The target is a sigma-70 family RNA polymerase sigma factor from Cytophagales, a member of the protein family that directs bacterial RNA polymerase to promoters. The site is a largely helical surface in the C-terminal half of the chain, where nonpolar side chains lie among charged ones. The binder is a helical miniprotein of 66 residues. Every structure and outcome described here is a computational prediction, with no measurement behind it.

Target sequence: MDLLNFKQSVLPSKNKLFRFAKRFMGSSADAEDIVQDVFMRLWDIRERLDTYNSVEALAMQITKNMCLGKLRSKKNYFSSIEDHGDHVVTMPSTLLPDKKFELQDTKKLIEKIIEQLPATQRIVLQLRDIEEYELSEIAEIIQRDEAYVRVNLCRARKKLRETLIQLNIHGSY

Starting binder, the first baseline: SKEEELARLGSELYELMIDKDASEDEIDEAGKKVAKLMRDNDIPLSQMPQHVIMAARYAAVVHLKL

Folding the sequences together gives this model.
């Protein structure tokens, strides 16, 4: 595969890979580095890319694995960060119930809730609800069956709903 | 009005969200209705009941990619 054909196969995915990486890494610079590393890895195996069902799914799988690898390194350094109590949303004082409820404040809260999801639930939610992959494509990306994807999507959405309901109740205290 | 319709659809979605027996499909369909209304209109949320705001925000995340 020559450089032109490689670019035509891979570059349409660039923005999706960047958004995914930025969501998990939190830094545009780190996300750019990950996307560059993904493209270099795809280039290294370019003669075998036609053996894959979807180069985009492979690219996203590699991106996901690189993000998880970097997060595991940080987790080992800060070992307890992602193991917060599973029902506890640490309420910033700016979310006290008698404040006027603004759409921007709700958005920040929802983003914090998503960041607190277990990694698999967060990945599946990102791929389905933000990147709009079909369940079969997500299953290929994460290397699990569609039932596993569906269960984790259901769990992610349920935790989001439960947290929002909990905040509505506490907003009246 | 569109504000009244959002309050009604948002309240319906919220009731499904708190219902232990509601299916994911029921919640999803109610969420799509809220999302469609929000996508097609510029409805201020600051004047809505808090439960409608929370339901609308959930629908926006899941169906509007916001």

The binder's first two helices meet the target around Arg161 and Ile165, while its third runs past the target's Phe101, Ile110, Leu160 and Leu164. Mutations always refer to the binder, and each mutant is built on and compared with the baseline, the best design up to that point.

Val61Ile lengthens a third-helix side chain that rests against the target's Ile110 and Leu160. The mutant scores level with the baseline and is set aside. Ile61 keeps Ile110 but loses Leu160, so the extra carbon seems to add no useful packing here.

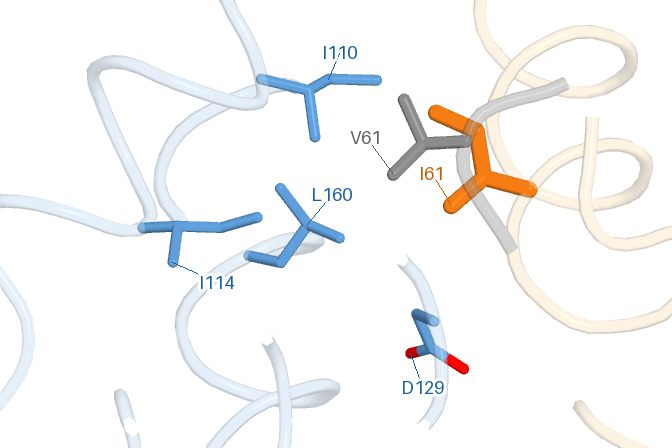
Val61Ile near target Ile110 and Leu160, with the old side chain in gray, the new one in orange and target residues in blue. Throughout, dashed lines are the polar contacts of just the one model drawn; the discussion ignores those that don't recur across predictions.

Met17Lys alters a first-helix residue that lies against the target's Arg161 and Ile165. It is predicted to weaken binding greatly, and the binder can no longer be placed reliably. Lysine probably fails because it brings a positive charge to an arginine's side, where methionine offers a neutral, greasy chain.

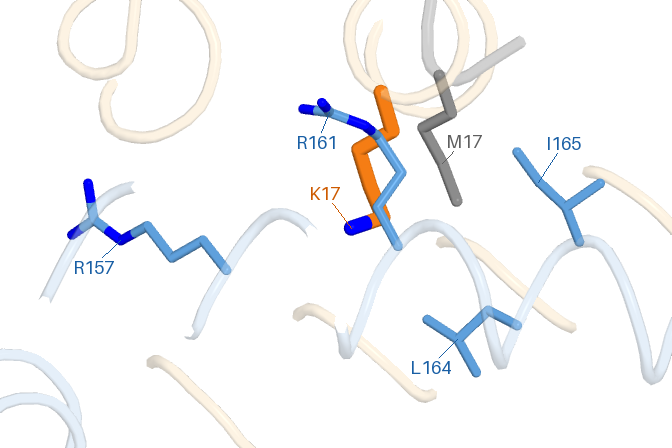
Met17Lys with target Arg157, Arg161, Leu164 and Ile165.

Ser1Gly trims the binder's N-terminal residue, which has no lasting contact with the target. The score is essentially unchanged, and the serine stays. Glycine makes no steady contact either.

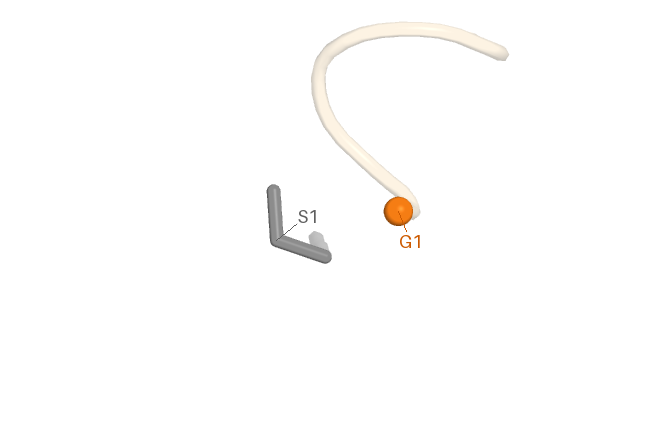
Ser1Gly, with no target residue near enough to draw.

Arg57Phe puts an aromatic ring on the third helix, where arginine touches the target's Thr106. The mutant ties with the baseline and is not kept. Phe57 reaches Leu103 and Ile110 as well as Thr106, a reminder that a wider footprint need not score higher.

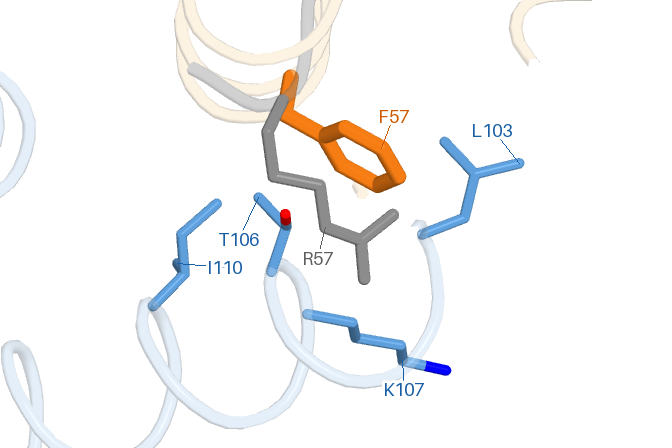
Arg57Phe with target Leu103, Thr106, Lys107 and Ile110.

Arg57Asn replaces the same Thr106 partner with a short, neutral amide. Predicted binding is about the same, and the baseline stands. Asn57 still meets Thr106, although the binder's Val61 loses the target's Leu160. The arginine's charge appears dispensable.

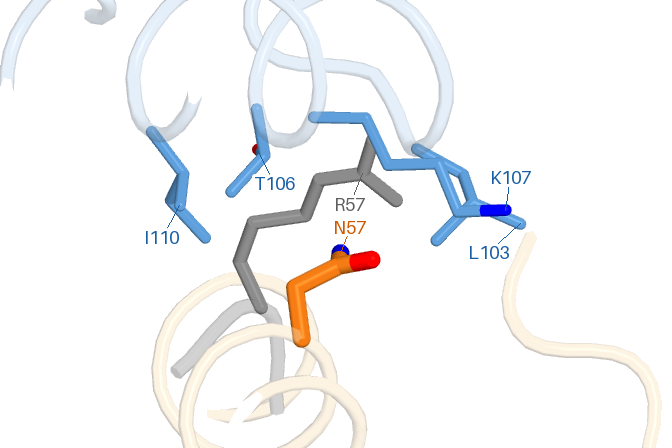
Arg57Asn with target Leu103, Thr106, Lys107 and Ile110.

Tyr58Gly removes a third-helix ring that lies across the target's Leu160, Arg161 and Leu164 and hydrogen-bonds to Arg161. The mutant is far inferior by the score, and its position on the target is uncertain. Both the packing and the hydrogen bond are presumably lost, and glycine may also loosen the helix.

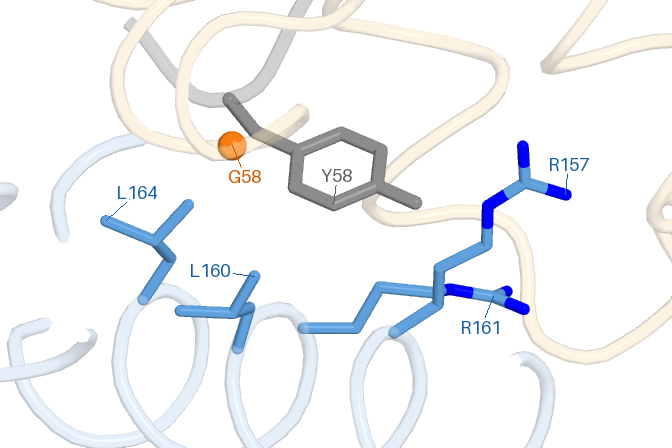
Tyr58Gly with target Arg157, Leu160, Arg161 and Leu164.

Tyr58Gln gives this position, between the target's leucines and Arg161, a flexible polar side chain. It too scores far below the baseline, with no trustworthy model of the complex. Glutamine can form hydrogen bonds, so that ability alone seems a poor substitute for the ring.

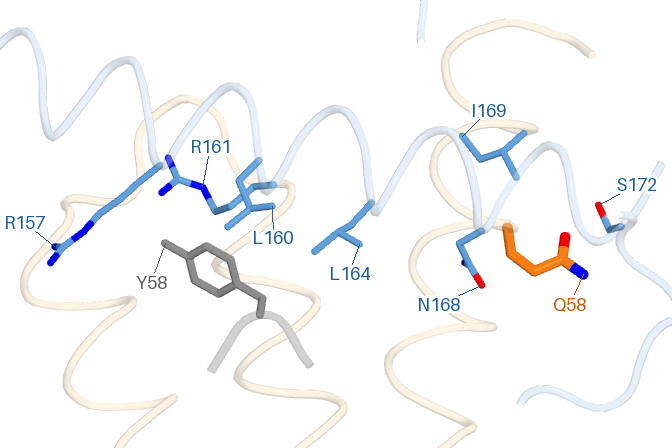
Tyr58Gln laid onto the baseline's pose, with target Arg157, Leu160, Arg161 and Leu164 among the residues drawn.

Lys65Leu removes a charge from the binder's C-terminal tail, where lysine leans on the target's Glu132. The score hardly moves, and the mutation is dropped. Leu65 touches Asp129 and Glu132, suggesting that the lysine gains little from its acidic neighbour.

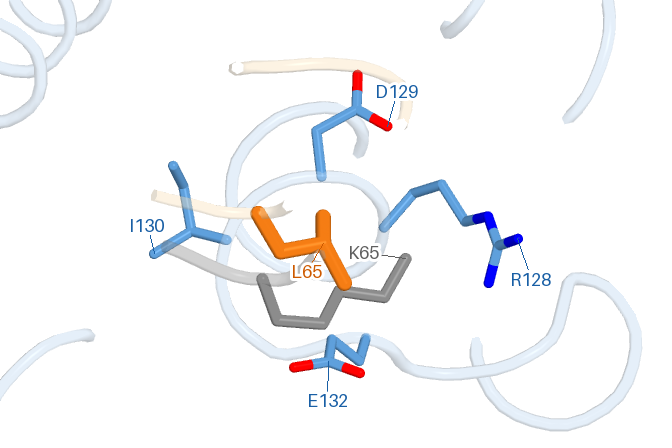
Lys65Leu with target Arg128, Asp129, Ile130 and Glu132.

Arg57Ile tries a compact, branched hydrocarbon in place of the arginine that contacts the target's Thr106. It is predicted to strengthen binding and becomes the baseline. Ile57 sits among Phe101, Ile110 and Leu164. Elsewhere, the binder's Tyr14 gains the target's Ile165, Met54 gains Leu167, and Gln50 hydrogen-bonds to the Leu167 backbone. Since phenylalanine brings no benefit, shape probably matters as much as hydrophobicity: isoleucine may let the helix settle more snugly.

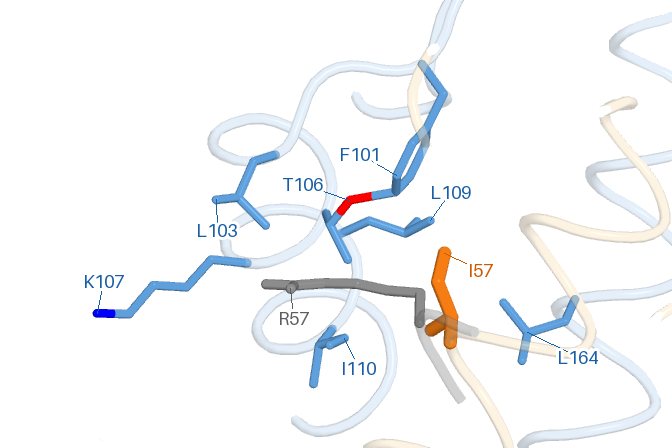
Arg57Ile with target Phe101, Thr106, Ile110 and Leu164 among the surrounding residues.

Tyr58Trp enlarges the ring that now contacts the target's Arg157, Leu160, Arg161 and Leu164 and hydrogen-bonds to Arg161. The mutant scores far below the baseline, and no dependable binding mode emerges. With smaller and larger replacements all failing, the site appears to need tyrosine's particular dimensions, and perhaps its hydroxyl.

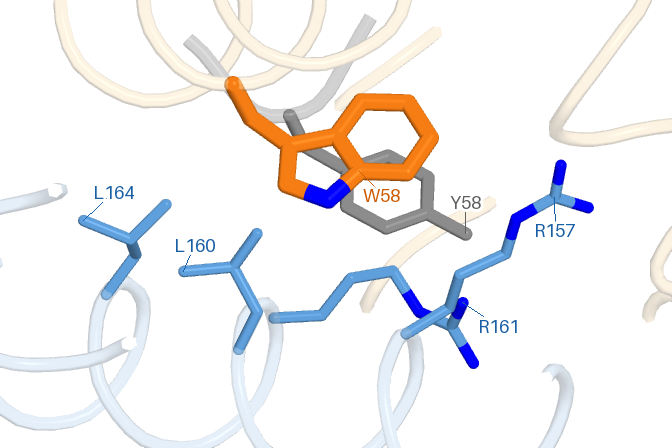
Tyr58Trp with target Arg157, Leu160, Arg161 and Leu164.

Ile27Phe changes a second-helix residue that flanks the target's Arg161. Predicted binding weakens sharply, and the placement of the binder becomes doubtful. The ring may crowd the arginine or disturb the binder's own helices, but no reliable contacts are available to decide.

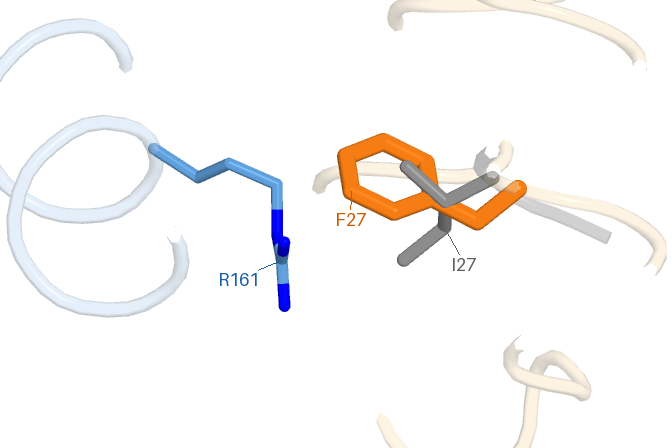
Ile27Phe laid onto the baseline's pose, beside target Arg161.

Gln50Trp/His51Gln/Ile53Leu remodels the start of the third helix. In the baseline, Gln50 bonds to the target's Leu167 backbone and touches Gly171, His51 makes a backbone hydrogen bond to Asn168, and Ile53 meets Phe101. The mutant is inferior by the score. Trp50 contacts Pro97 instead, Gln51 only grazes Asn168, Leu53 keeps Phe101, and the binder's Met54 loses Leu167. The lost hydrogen bonds are a plausible cause, though no single mutation can be blamed.

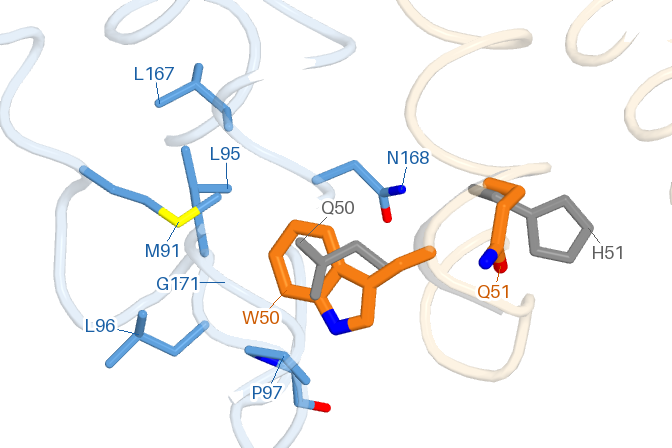
Gln50Trp/His51Gln with target Pro97, Leu167, Asn168 and Gly171 among the residues drawn.

Val61Pro introduces proline late in the third helix, where valine touches the target's Ile110 and Leu160. The mutant scores above the baseline and replaces it. Pro61 lies against Asp129, and the whole binder shifts. Its Leu45 gains the target's Leu103 and its Ile53 gains Leu103 and Thr106, while the Gln50 and His51 hydrogen bonds and the contact of Met54 with Leu167 disappear. Proline may reshape the end of the helix, with the benefit arising from the new seating.

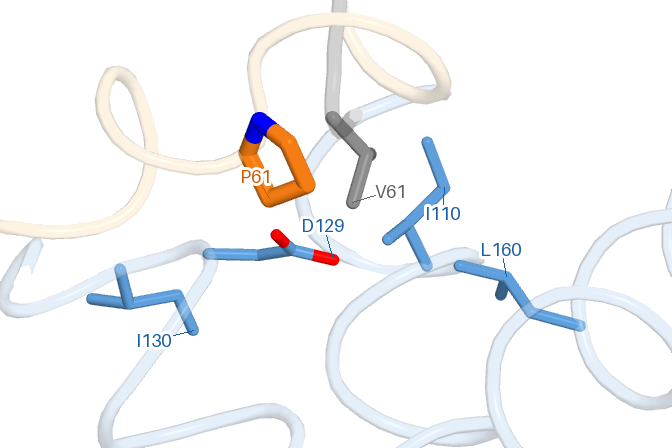
Val61Pro with target Ile110, Asp129, Ile130 and Leu160.

Gln50Glu/Ile57Leu/Pro61Leu changes residues along the third helix. Gln50 now lies against the target's Lys100 and Phe101 and bonds to the Phe101 backbone, Ile57 meets Thr106 and Ile110, and Pro61 meets Asp129. The combination is predicted to weaken binding greatly. Glu50 keeps only its packing with Phe101, Leu57 trades Ile110 for Leu103, and Leu61 just brushes its neighbours, although the binder's Glu24 picks up Cys154. Glutamate cannot donate a hydrogen bond as glutamine does, but this mutant cannot apportion the loss.

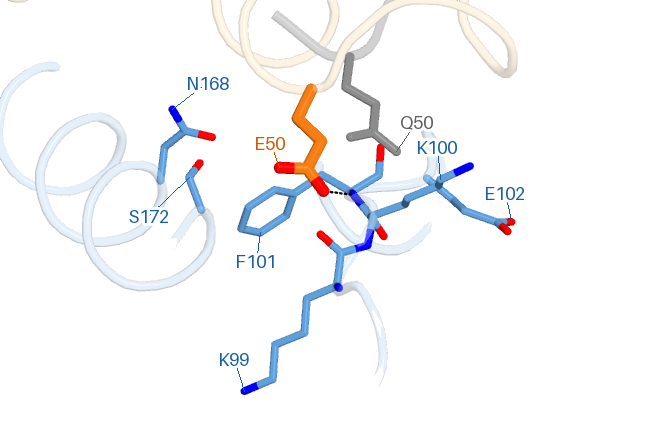
Gln50Glu with target Lys99, Lys100, Phe101 and Glu102 among the residues drawn.

Ile18Tyr/Glu24Met/Met54Gly touches each helix of the binder. Ile18 contacts the target's Ile165, Glu24 forms a salt bridge with Arg161, and Met54 covers Leu164 and Asn168. The mutant is far inferior by the score and yields no credible docked arrangement. Losing the salt bridge, stripping away the methionine or adding bulk at position 18 could each contribute.

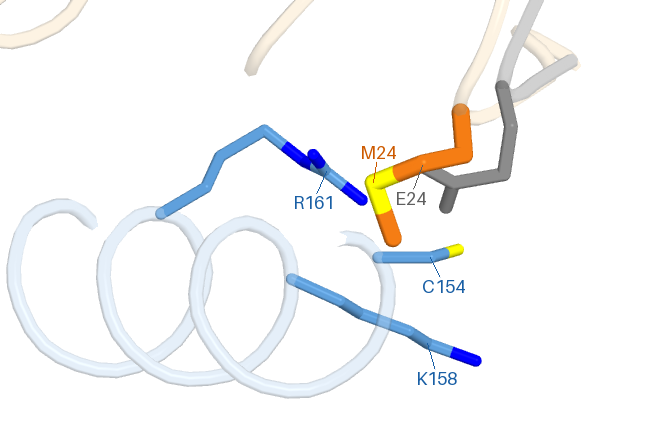
Glu24Met laid onto the baseline's pose, with target Cys154, Lys158 and Arg161.

Pro61Leu, now on its own, replaces the proline next to the target's Asp129. It scores far below the baseline, so it could account for much of the loss in the triple mutant that contains it. Leu61 reaches Ile110 and Leu160, and the binder moves. Its Gln50, Ile57 and Val62 gain the target's Asn168, Leu164 and Arg157 respectively, but the contacts that Leu45 and Ile53 acquired with proline vanish. Leucine apparently undoes that seating, though the contacts do not explain so large a drop.

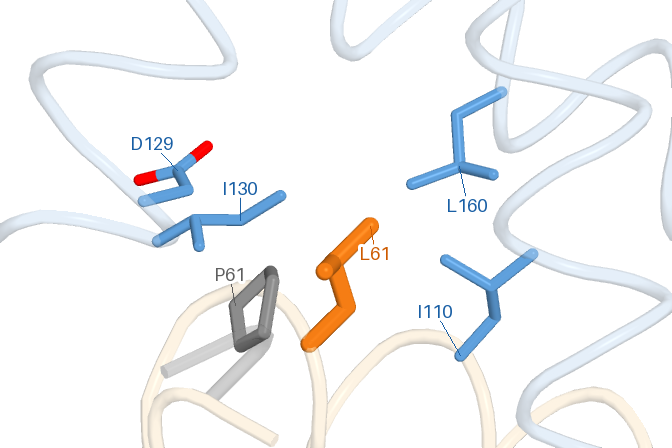
Pro61Leu with target Ile110, Asp129, Ile130 and Leu160.

Leu45Phe enlarges a binder loop residue that rests on the target's Leu103. Binding is predicted to be much weaker. Phe45 still touches Leu103, but the binder is displaced, perhaps because the ring needs more room than this arrangement offers.

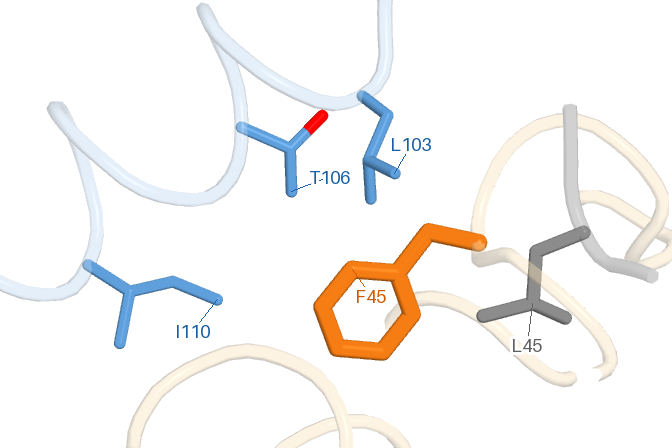
Leu45Phe with target Leu103, Thr106 and Ile110.

Pro61Ile/Lys65Gly/Leu66Phe rebuilds the binder's C-terminal end. In the baseline, Pro61 touches the target's Asp129, Lys65 lies against Ile130 and the like-charged Arg19, and Leu66 scarcely reaches Lys107. The mutant is superior by the score and is adopted. Ile61 contacts Ile110 and Leu160, Gly65 only skims Asp129 and Ile130, and Phe66 lies on Leu103 and Ile110. The binder shifts again: Glu24 gains the target's Cys154, Gln50 regains its bond to the Leu167 backbone, Leu45 moves from Leu103 to Phe101, and Ile53 leaves Leu103 and Thr106. Relief of charge repulsion and the new aromatic packing are both plausible causes, but neither is tested alone, and isoleucine at position 61 was neutral in the starting design.

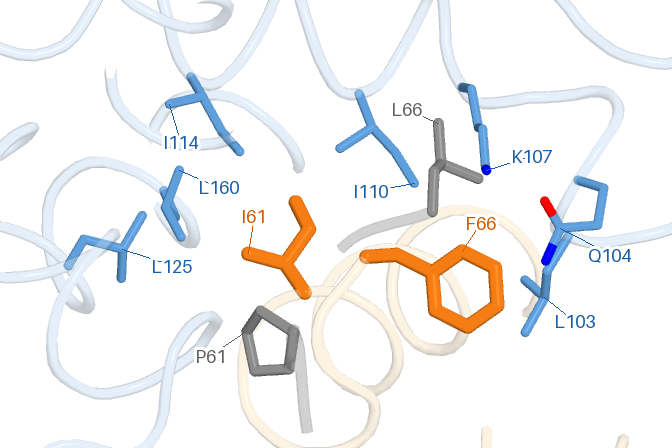
Pro61Ile/Leu66Phe with target Leu103, Lys107, Ile110 and Leu160 among the residues drawn.

This last mutant is the best design overall. It differs from the start by Arg57Ile/Val61Ile/Lys65Gly/Leu66Phe, scores far above it, and has a confidently predicted interface.

Final binder: SKEEELARLGSELYELMIDKDASEDEIDEAGKKVAKLMRDNDIPLSQMPQHVIMAAIYAAIVHLGF

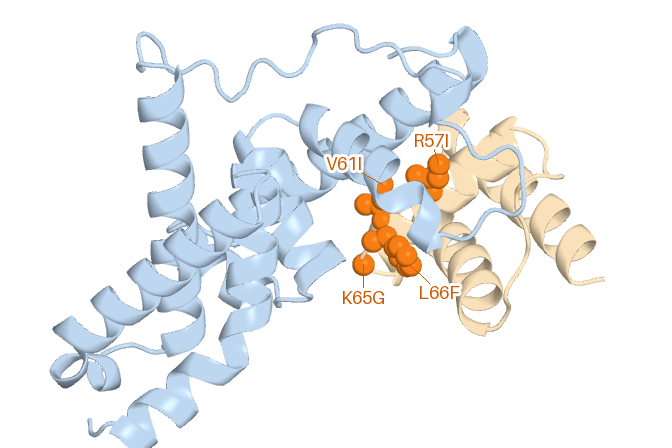
The final complex, with the target in pale blue, the binder in pale orange and the side chains that differ from the start as orange spheres.

The predictions favor a binder that fits closely around the target's Arg161. Tyr58 supplies a ring and a hydrogen bond, Met17 and Ile27 supply nonpolar flanks, and Glu24 supplies an opposite charge. Every tested replacement there scores far lower, although Glu24 is changed only in combination. A positive charge at position 17, an aromatic ring at 27, and glycine, glutamine or tryptophan at 58 are all to be avoided.

On the neighbouring hydrophobic surface, formed by the target's Leu103, Ile110, Leu160 and Leu164, the models favor isoleucine at binder position 57. The best design joins it with Ile61, Phe66 and an uncharged Gly65, a group supported only as a set. At the edge, Met54 covers the target's Leu164 and Leu167, while Tyr14, Gln50 and His51 hydrogen-bond to the Leu167–Asn168 segment. Extra nonpolar bulk is no general remedy: in the proline-containing design, leucine at 61 and phenylalanine at 45 both move the binder and greatly weaken predicted binding.